A binder to this stress-response A/B barrel domain-containing protein must cover a largely helical surface on which nonpolar side chains lie among charged residues and loop backbone. The chemical problem is to bury the nonpolar groups without leaving their polar neighbors short of partners. All structures and binding effects described here are computed, not measured, and may be mistaken.

Target sequence: MIHNVYFWLKKEVTAEQRATFESELKLLPKISYLASGAVGKPAATEARPVTDHSFDYSLSLTFKTMAEHVFYQGDCPDHKRFVDKCKPLFEKVIVYDTEELA

Starting binder, a nanobody of 121 residues: QVQLQESGGGLVQAGGSLRLSCAASGRTDSIYFMGWFRQAPGTEREFVAAIDVITGSTYYADSVKGRFTISIDKAKNTVYLQMNSLKPEDTAVYYCAAVVPLDEFLDKVYWGQGTQVTVSS

Predicted complex (target, then binder):
Amino acid sequence: MIHNVYFWLKKEVTAEQRATFESELKLLPKISYLASGAVGKPAATEARPVTDHSFDYSLSLTFKTMAEHVFYQGDCPDHKRFVDKCKPLFEKVIVYDTEELA
Amino acid sequence: QVQLQESGGGLVQAGGSLRLSCAASGRTDSIYFMGWFRQAPGTEREFVAAIDVITGSTYYADSVKGRFTISIDKAKNTVYLQMNSLKPEDTAVYYCAAVVPLDEFLDKVYWGQGTQVTVSS
Repeated sequence: MIHNVYFWLKKEVTAEQRATFESELKLLPKISYLASGAVGKPAATEARPVTDHSFDYSLSLTFKTMAEHVFYQGDCPDHKRFVDKCKPLFEKVIVYDTEELA
Repeated sequence: QVQLQESGGGLVQAGGSLRLSCAASGRTDSIYFMGWFRQAPGTEREFVAAIDVITGSTYYADSVKGRFTISIDKAKNTVYLQMNSLKPEDTAVYYCAAVVPLDEFLDKVYWGQGTQVTVSS
């Protein structure tokens, strides 16, 4: 299953707070039980009606099963630390959780 | 608050069977996921099996697939782990876990105190 998250930060976020957000976000793909992980920001692709470049950062974490995602949500120190430090900076967060189409 | 009470651990010969139980009490209506982890001395706690309380979907670690079966009695808020064809490497303290929503970004896991399973050769 793939956990996809898009972050919009508050306008008043300082450069120092943004640097902290980036450093904490970069740690999440390093979680040992992930199949894969990546973080990013909007790519410079062509502006289209179906393309949303308005987010500030993205996170993509692939879990081997639903069970690892559930325990990421409930018992992951790295995830909890990220939320505790970075939640005050969020204007909006959107999550798209997907499972593989068989 | 959720309290978890494990039972059914013990000593068994290799090739034998045990059935673990975990009864949940307290504020159990929010539990959406339950499972088992285990920890042998000098190792990290590892995932064994889990069940989605709402859908009944089950998940297993590769090391236990085909030997262990997780099930639930929803009326009793009790999860079971049937352990067959036990091996010495299954020796560990087995912990029950129950997962509830906490807030919009996090969930919370409640843990039992553990039950010892010892498999002799």

Numbering runs sequentially along each chain and follows no antibody scheme. In the starting model, binder residues from all three CDR loops and the framework gather around the target's M66, A67, V70 and F71. CDR3 also runs along target Q73 to D75 and reaches V83, K87, F90 and V93. Each trial makes one or more replacements in the parent sequence, the best design up to that point.

## Trial 1

D107S, in CDR3, is predicted to have essentially no effect on binding. Like aspartate, serine rests against target Q73 and forms a backbone-to-backbone hydrogen bond with it, which suggests that the carboxylate is dispensable here. Binder F105 loses its hydrogen bond to Q73 and L106 leaves target H79, at no evident cost. The parent sequence is kept.

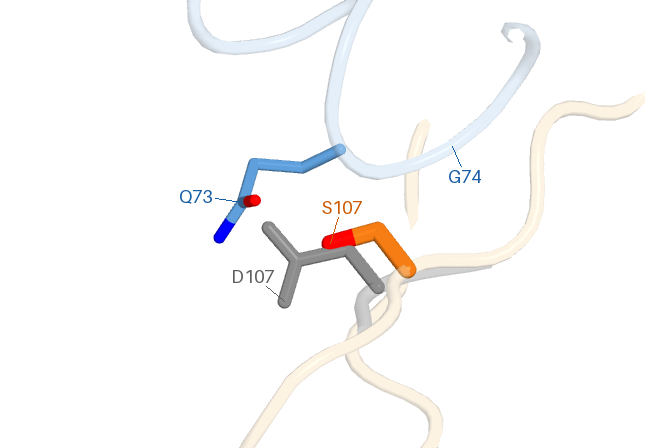
D107S beside target Q73 and G74, with the old side chain gray, the new one orange and target residues blue. The close-ups each come from a single predicted structure, whose polar contacts are dashed; the text counts only contacts that most of the models share.

## Trial 2

If the binder takes on Y32P in CDR1 with D107S and V109Y in CDR3, its engagement with the target will likely be severely impaired. No reliable complex emerges. D107S is tolerated alone, so suspicion falls on proline, which removes a ring from target V70, and on tyrosine, which may crowd valine's place against target F71, G74 and D75.

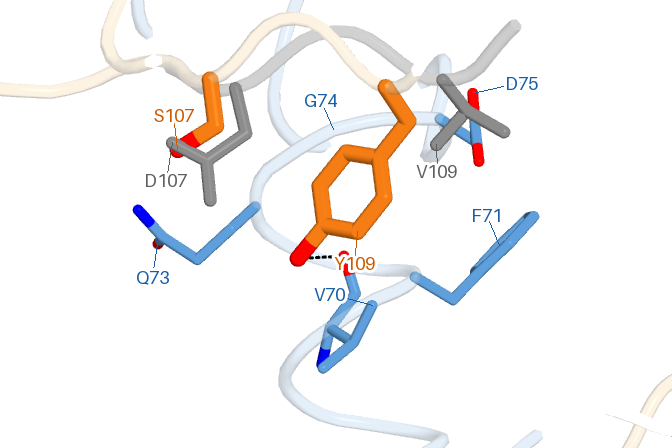
V109Y and D107S with target V70, F71 and Q73 to D75.

## Trial 3

Y59R modifies CDR2, and the predicted affinity falls. Tyrosine lies against target M66 and A67, whereas arginine only grazes M66 and E99. Binder F33 also loses A67 and V70, and framework F37 moves onto them from F71. A flexible, charged chain appears to cover this patch less well than a flat ring.

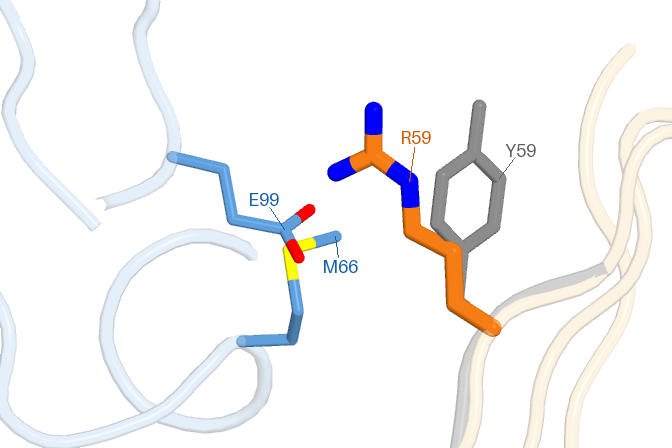
Y59R near target M66 and E99, with the two binders superposed.

## Trial 4

With Y59L in place, the modelled binder engages the target far worse than the parent sequence does. Leucine likewise only brushes target M66 and E99. The binder shifts, F33 loses target A67 and V70, and framework E44 approaches the like-charged target E68. Hydrophobicity alone seems insufficient at position 59.

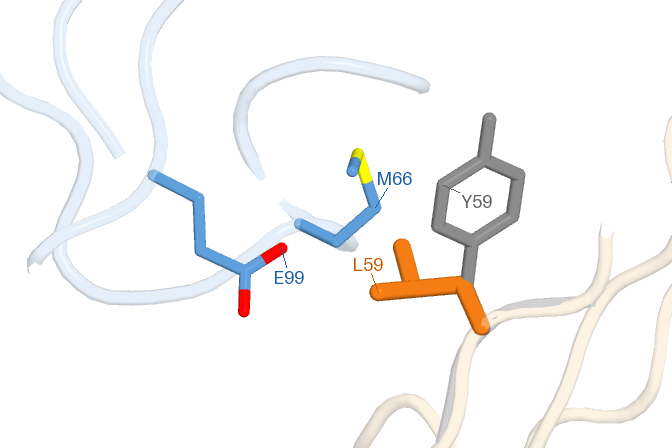
Y59L near target M66 and E99, with the two binders superposed.

## Trial 5

The CDR3 replacements A97V, D103T and D107N are together predicted to be unfavorable. Valine keeps alanine's contact with target F71, and asparagine adds a hydrogen bond to the backbone of target V70. Threonine, however, gives up aspartate's marginal contact with target K87. Losing an acid near that lysine or crowding F71 could account for the decline.

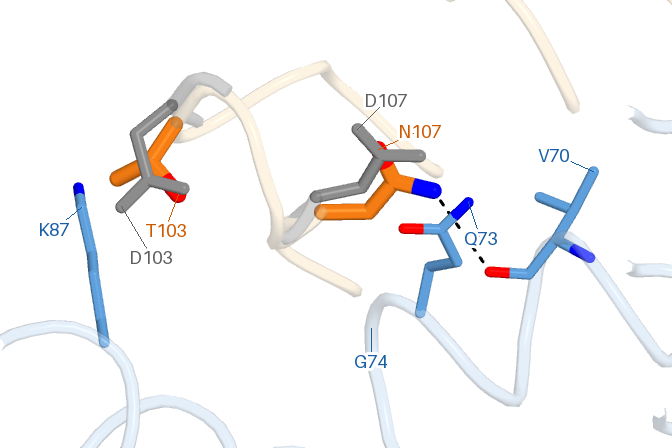
D107N and D103T with target V70, Q73, G74 and K87.

## Trial 6

If the binder acquires Y59D in CDR2 with D103N and F105W in CDR3, its engagement will likely be impaired. Aspartate trades tyrosine's packing on target M66 and A67 for hydrogen bonds to their backbone and contact with T65. N103 loses touch with target K87, while W105 reproduces phenylalanine's contacts. The new hydrogen bonds may not repay the lost ring and the cost of desolvating a charge.

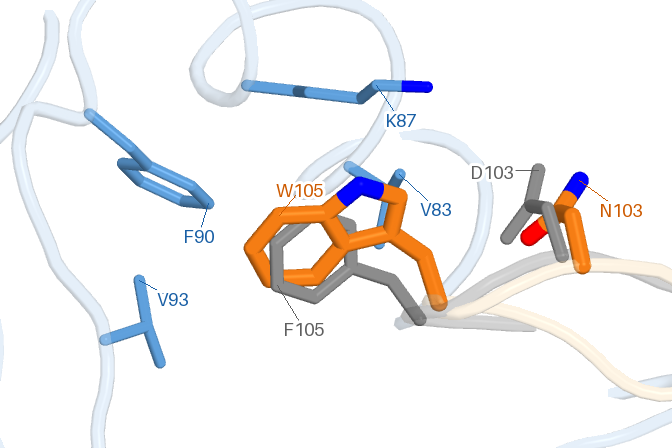
F105W and D103N with target V83, K87, F90 and V93.

## Trial 7

D107Q lengthens a CDR3 side chain, and the computed affinity drops. Glutamine retains the backbone hydrogen bond and packing with target Q73 and additionally touches G74. The contacts lost elsewhere are those also lost with the tolerated serine, so they do not explain the result.

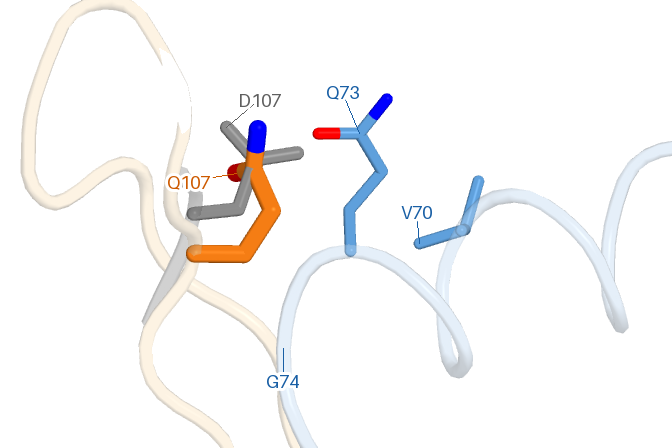
D107Q with target V70, Q73 and G74.

## Trial 8

With D103E and F105Y in CDR3, the target is predicted to be engaged better than by the parent sequence. Glutamate, a methylene longer than aspartate, turns a glancing contact with target K87 into a salt bridge. Tyrosine preserves phenylalanine's packing on target V83, K87, F90 and V93. The salt bridge is a plausible cause, although neither replacement is tested alone. Both are carried forward.

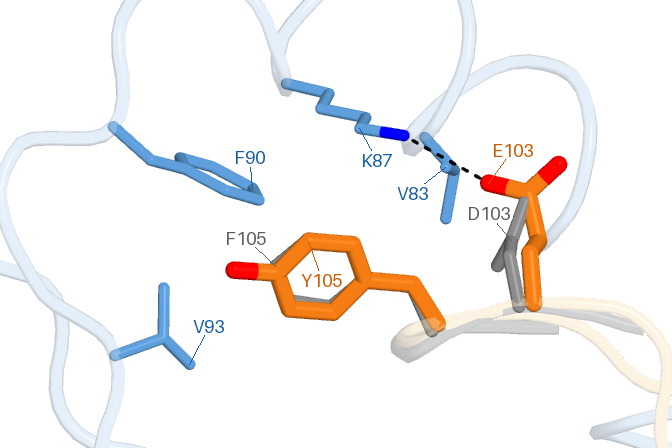
F105Y and D103E with target V83, K87, F90 and V93.

## Trial 9

Y59N in CDR2 and Y105L in CDR3 are predicted to be strongly unfavorable as a pair. The binder has no dependable placement, so new contacts cannot be assigned. Aromatic rings are withdrawn both from target M66 and A67 and from the patch around F90, which may loosen both ends of the interface.

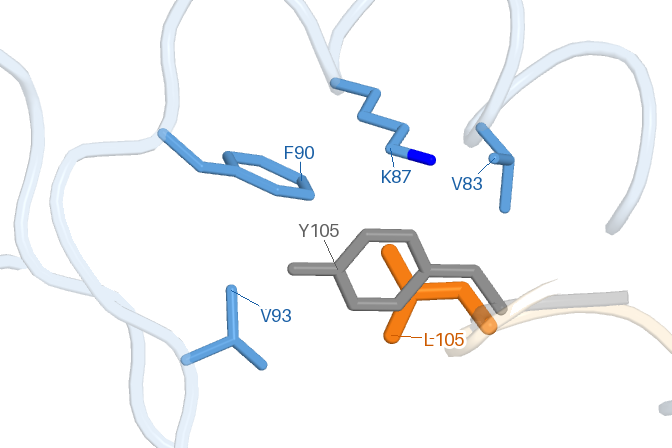
Y105L with target V83, K87, F90 and V93.

## Trial 10

If F33Y in CDR1 joins Y105V and D107N in CDR3, engagement will likely be greatly weakened. Y33 keeps target A67 and V70 but loses F71. Valine reaches only target V83, whereas tyrosine also spans K87, F90 and V93. N107 again bonds to the backbone of target V70, apparently too little to offset the lost packing.

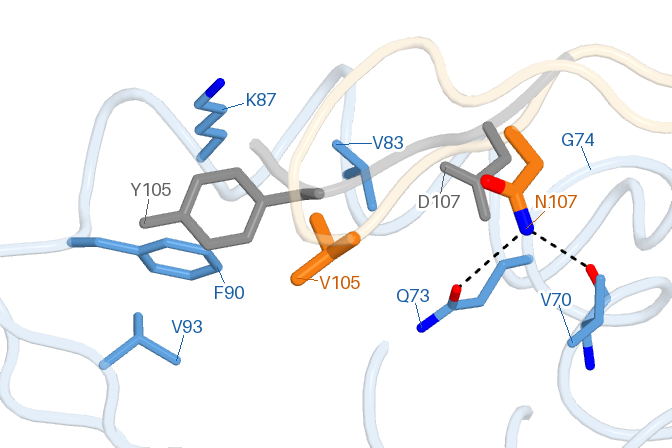
Y105V and D107N with target V70, Q73, G74, V83, K87, F90 and V93.

## Trial 11

V109I adds one carbon in CDR3, and the predicted affinity rises. Isoleucine still packs against target F71 and G74, and its backbone now hydrogen-bonds to D75. Binder A50 gains contact with target F71, E44 bonds to target S32, and the Y105 backbone bonds to target H79, although W111 leaves D75. The slightly larger branched side chain seems to seat the loop better, and it enters the parent sequence.

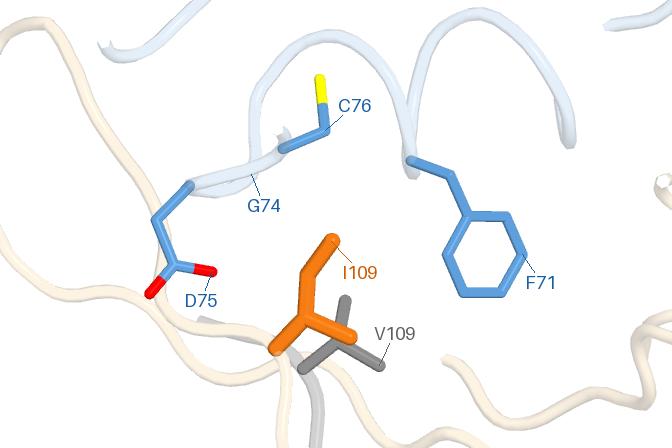
V109I with target F71, G74, D75 and C76.

## Trial 12

With Y32I in CDR1 and L106F and I109V in CDR3, modelled engagement is far poorer than that of the parent sequence. I32 loses target V70. F106 keeps target H79 and K80 and gains V83, but releases G74 and D75, while V109 only skims V70. The binder shifts and F33 leaves target A67, V70 and F71, a disruption probably too broad to reflect the return to valine alone.

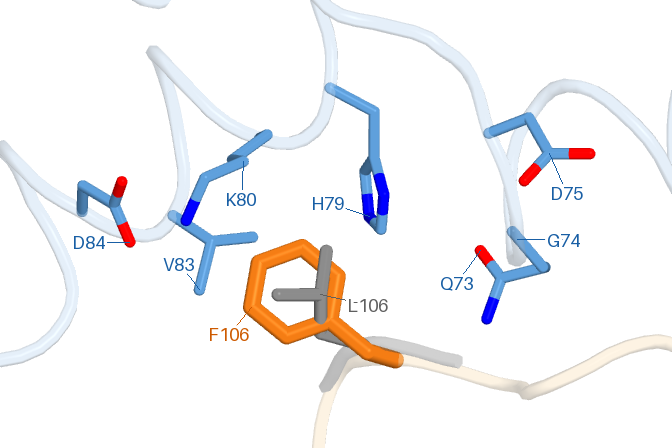
L106F with target Q73 to D75, H79, K80, V83 and D84.

## Trial 13

Y59M in CDR2, with V99Y and D107T in CDR3, is predicted to be highly unfavorable. No trustworthy binding geometry results. Methionine removes the ring from target T65, M66 and A67, and tyrosine may be too large for valine's place against target V70 and F71. Branched threonine could also disturb the backbone pairing with target Q73 and D75.

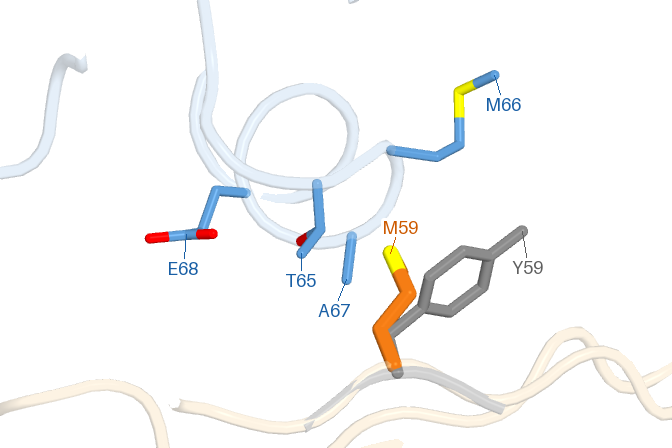
Y59M superposed on the parent complex near target T65 to E68.

## Trial 14

If the binder takes on A50N in CDR2 with Y105F and K108Q in CDR3, its engagement will likely deteriorate sharply. Polar asparagine loses alanine's contact with target F71, and glutamine forfeits lysine's salt bridge to target D75. The binder shifts, drawing Y32 and F33 off target V70. F105 retains tyrosine's packing, though its backbone bond moves from target H79 to Q73, so the other two replacements are the likelier causes.

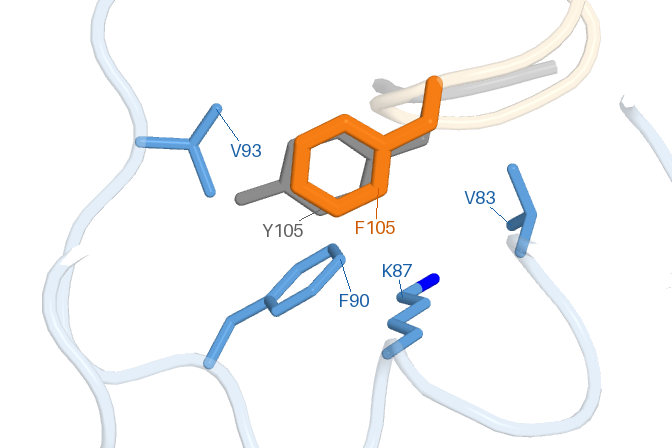
Y105F with target V83, K87, F90 and V93.

## Trial 15

Y32F in CDR1, G56D in CDR2 and L106M in CDR3 modify the binder, and its expected affinity rises. F32 keeps the ring on target V70, and position 56 makes no persistent contact before or after. Methionine retains leucine's contacts with target G74, D75, H79 and K80 and also reaches V83. Its flexible chain may fit better between loop and helix, but its contribution is not isolated. All three replacements are carried forward.

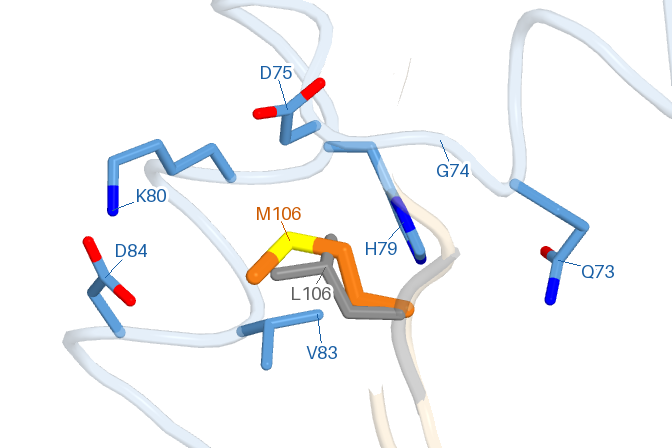
L106M with target Q73 to D75, H79, K80, V83 and D84.

## Trial 16

With F32M in CDR1 and Y59L in CDR2, predicted engagement falls far below that of the parent sequence. M32 loses target V70, and L59 holds M66 but not T65 or A67. The binder shifts, and F33 leaves target A67, V70 and F71. Y59L is damaging alone in trial 4, so the cost of F32M remains uncertain.

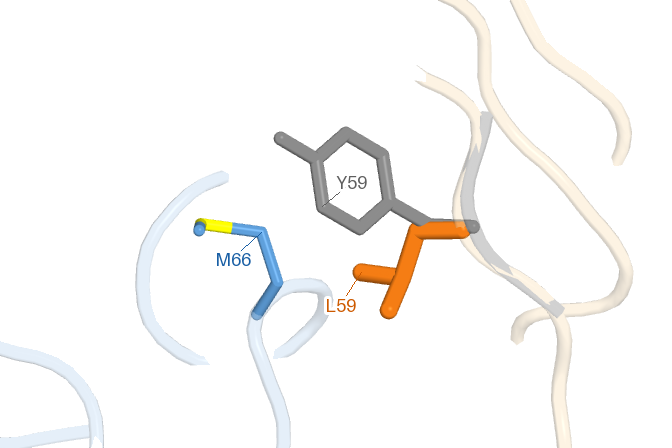
Y59L near target M66, with the two binders superposed.

## Trial 17

M34F in CDR1 and A97F in CDR3 are together computed to be very unfavorable. F34 loses methionine's faint contact with target F71, and F97 merely grazes V70 in place of alanine's packing on F71. Binder F33 and F37 also lose F71 as the complex rearranges. The added rings probably overfill the space that receives this target side chain.

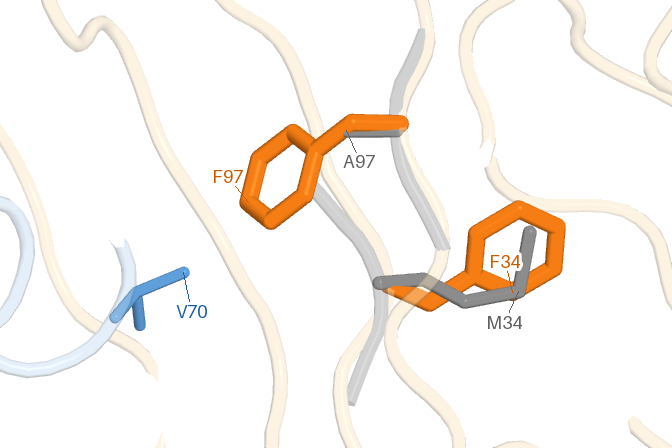
A97F and M34F near target V70, with the two binders superposed.

## Trial 18

If the binder acquires F33I in CDR1 with E103K and I109L in CDR3, its engagement will likely be badly impaired. The complex cannot be modelled with confidence. Isoleucine removes the ring against target A67, V70 and F71, lysine puts a like charge where glutamate pairs with target K87, and leucine alters the branching beside F71 and G74. Their separate costs are unresolved.

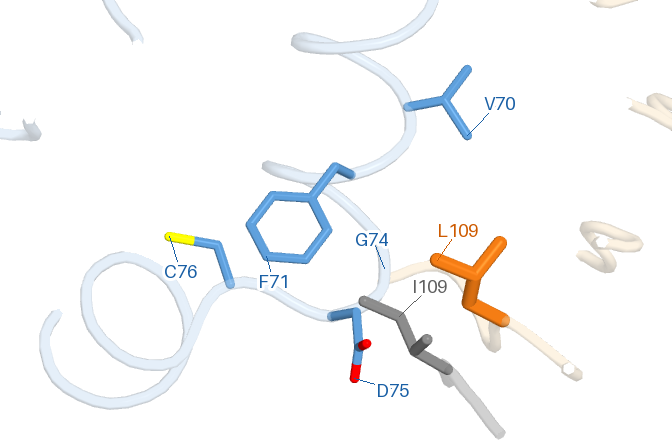
I109L with target V70, F71 and G74 to C76.

## The final design and the demands of the site

The best design comes from trial 15 and carries Y32F, G56D, D103E, F105Y, L106M and V109I. Its interface is modelled with confidence, and it is predicted to bind far better than the starting nanobody.

Final sequence: QVQLQESGGGLVQAGGSLRLSCAASGRTDSIFFMGWFRQAPGTEREFVAAIDVITDSTYYADSVKGRFTISIDKAKNTVYLQMNSLKPEDTAVYYCAAVVPLEEYMDKIYWGQGTQVTVSS

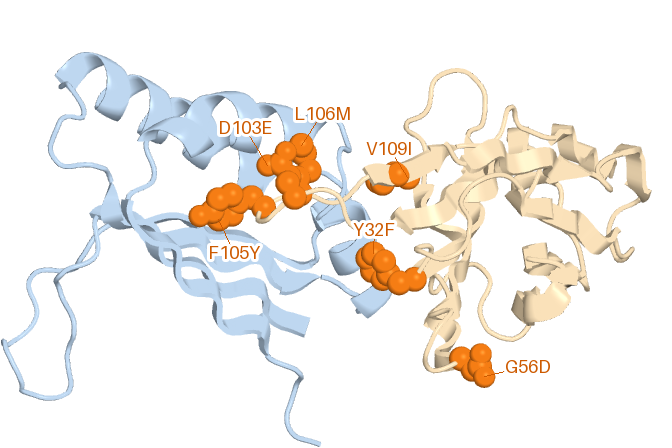
The final complex, with the target pale blue, the binder pale orange and side chains that differ from the start as orange spheres.

Around target M66 to F71, the predictions favor aromatic rings at binder positions 32, 33 and 59, supported by framework F37 and F47, with compact nonpolar residues at 50, 97 and 99. Along the rest of CDR3, they favor glutamate at 103 facing target K87, an aromatic ring at 105, methionine at 106, lysine at 108 facing target D75, and isoleucine at 109. Position 107 binds mainly through its backbone and accepts serine, but glutamine is disfavored.

The predictions argue against replacing Y59, shrinking residue 105, crowding target F71 with new rings, or removing the charges that complement target K87 and D75. The evidence is most direct for positions 59, 107 and 109, which are varied singly; the other preferences are inferred from contacts and combined replacements.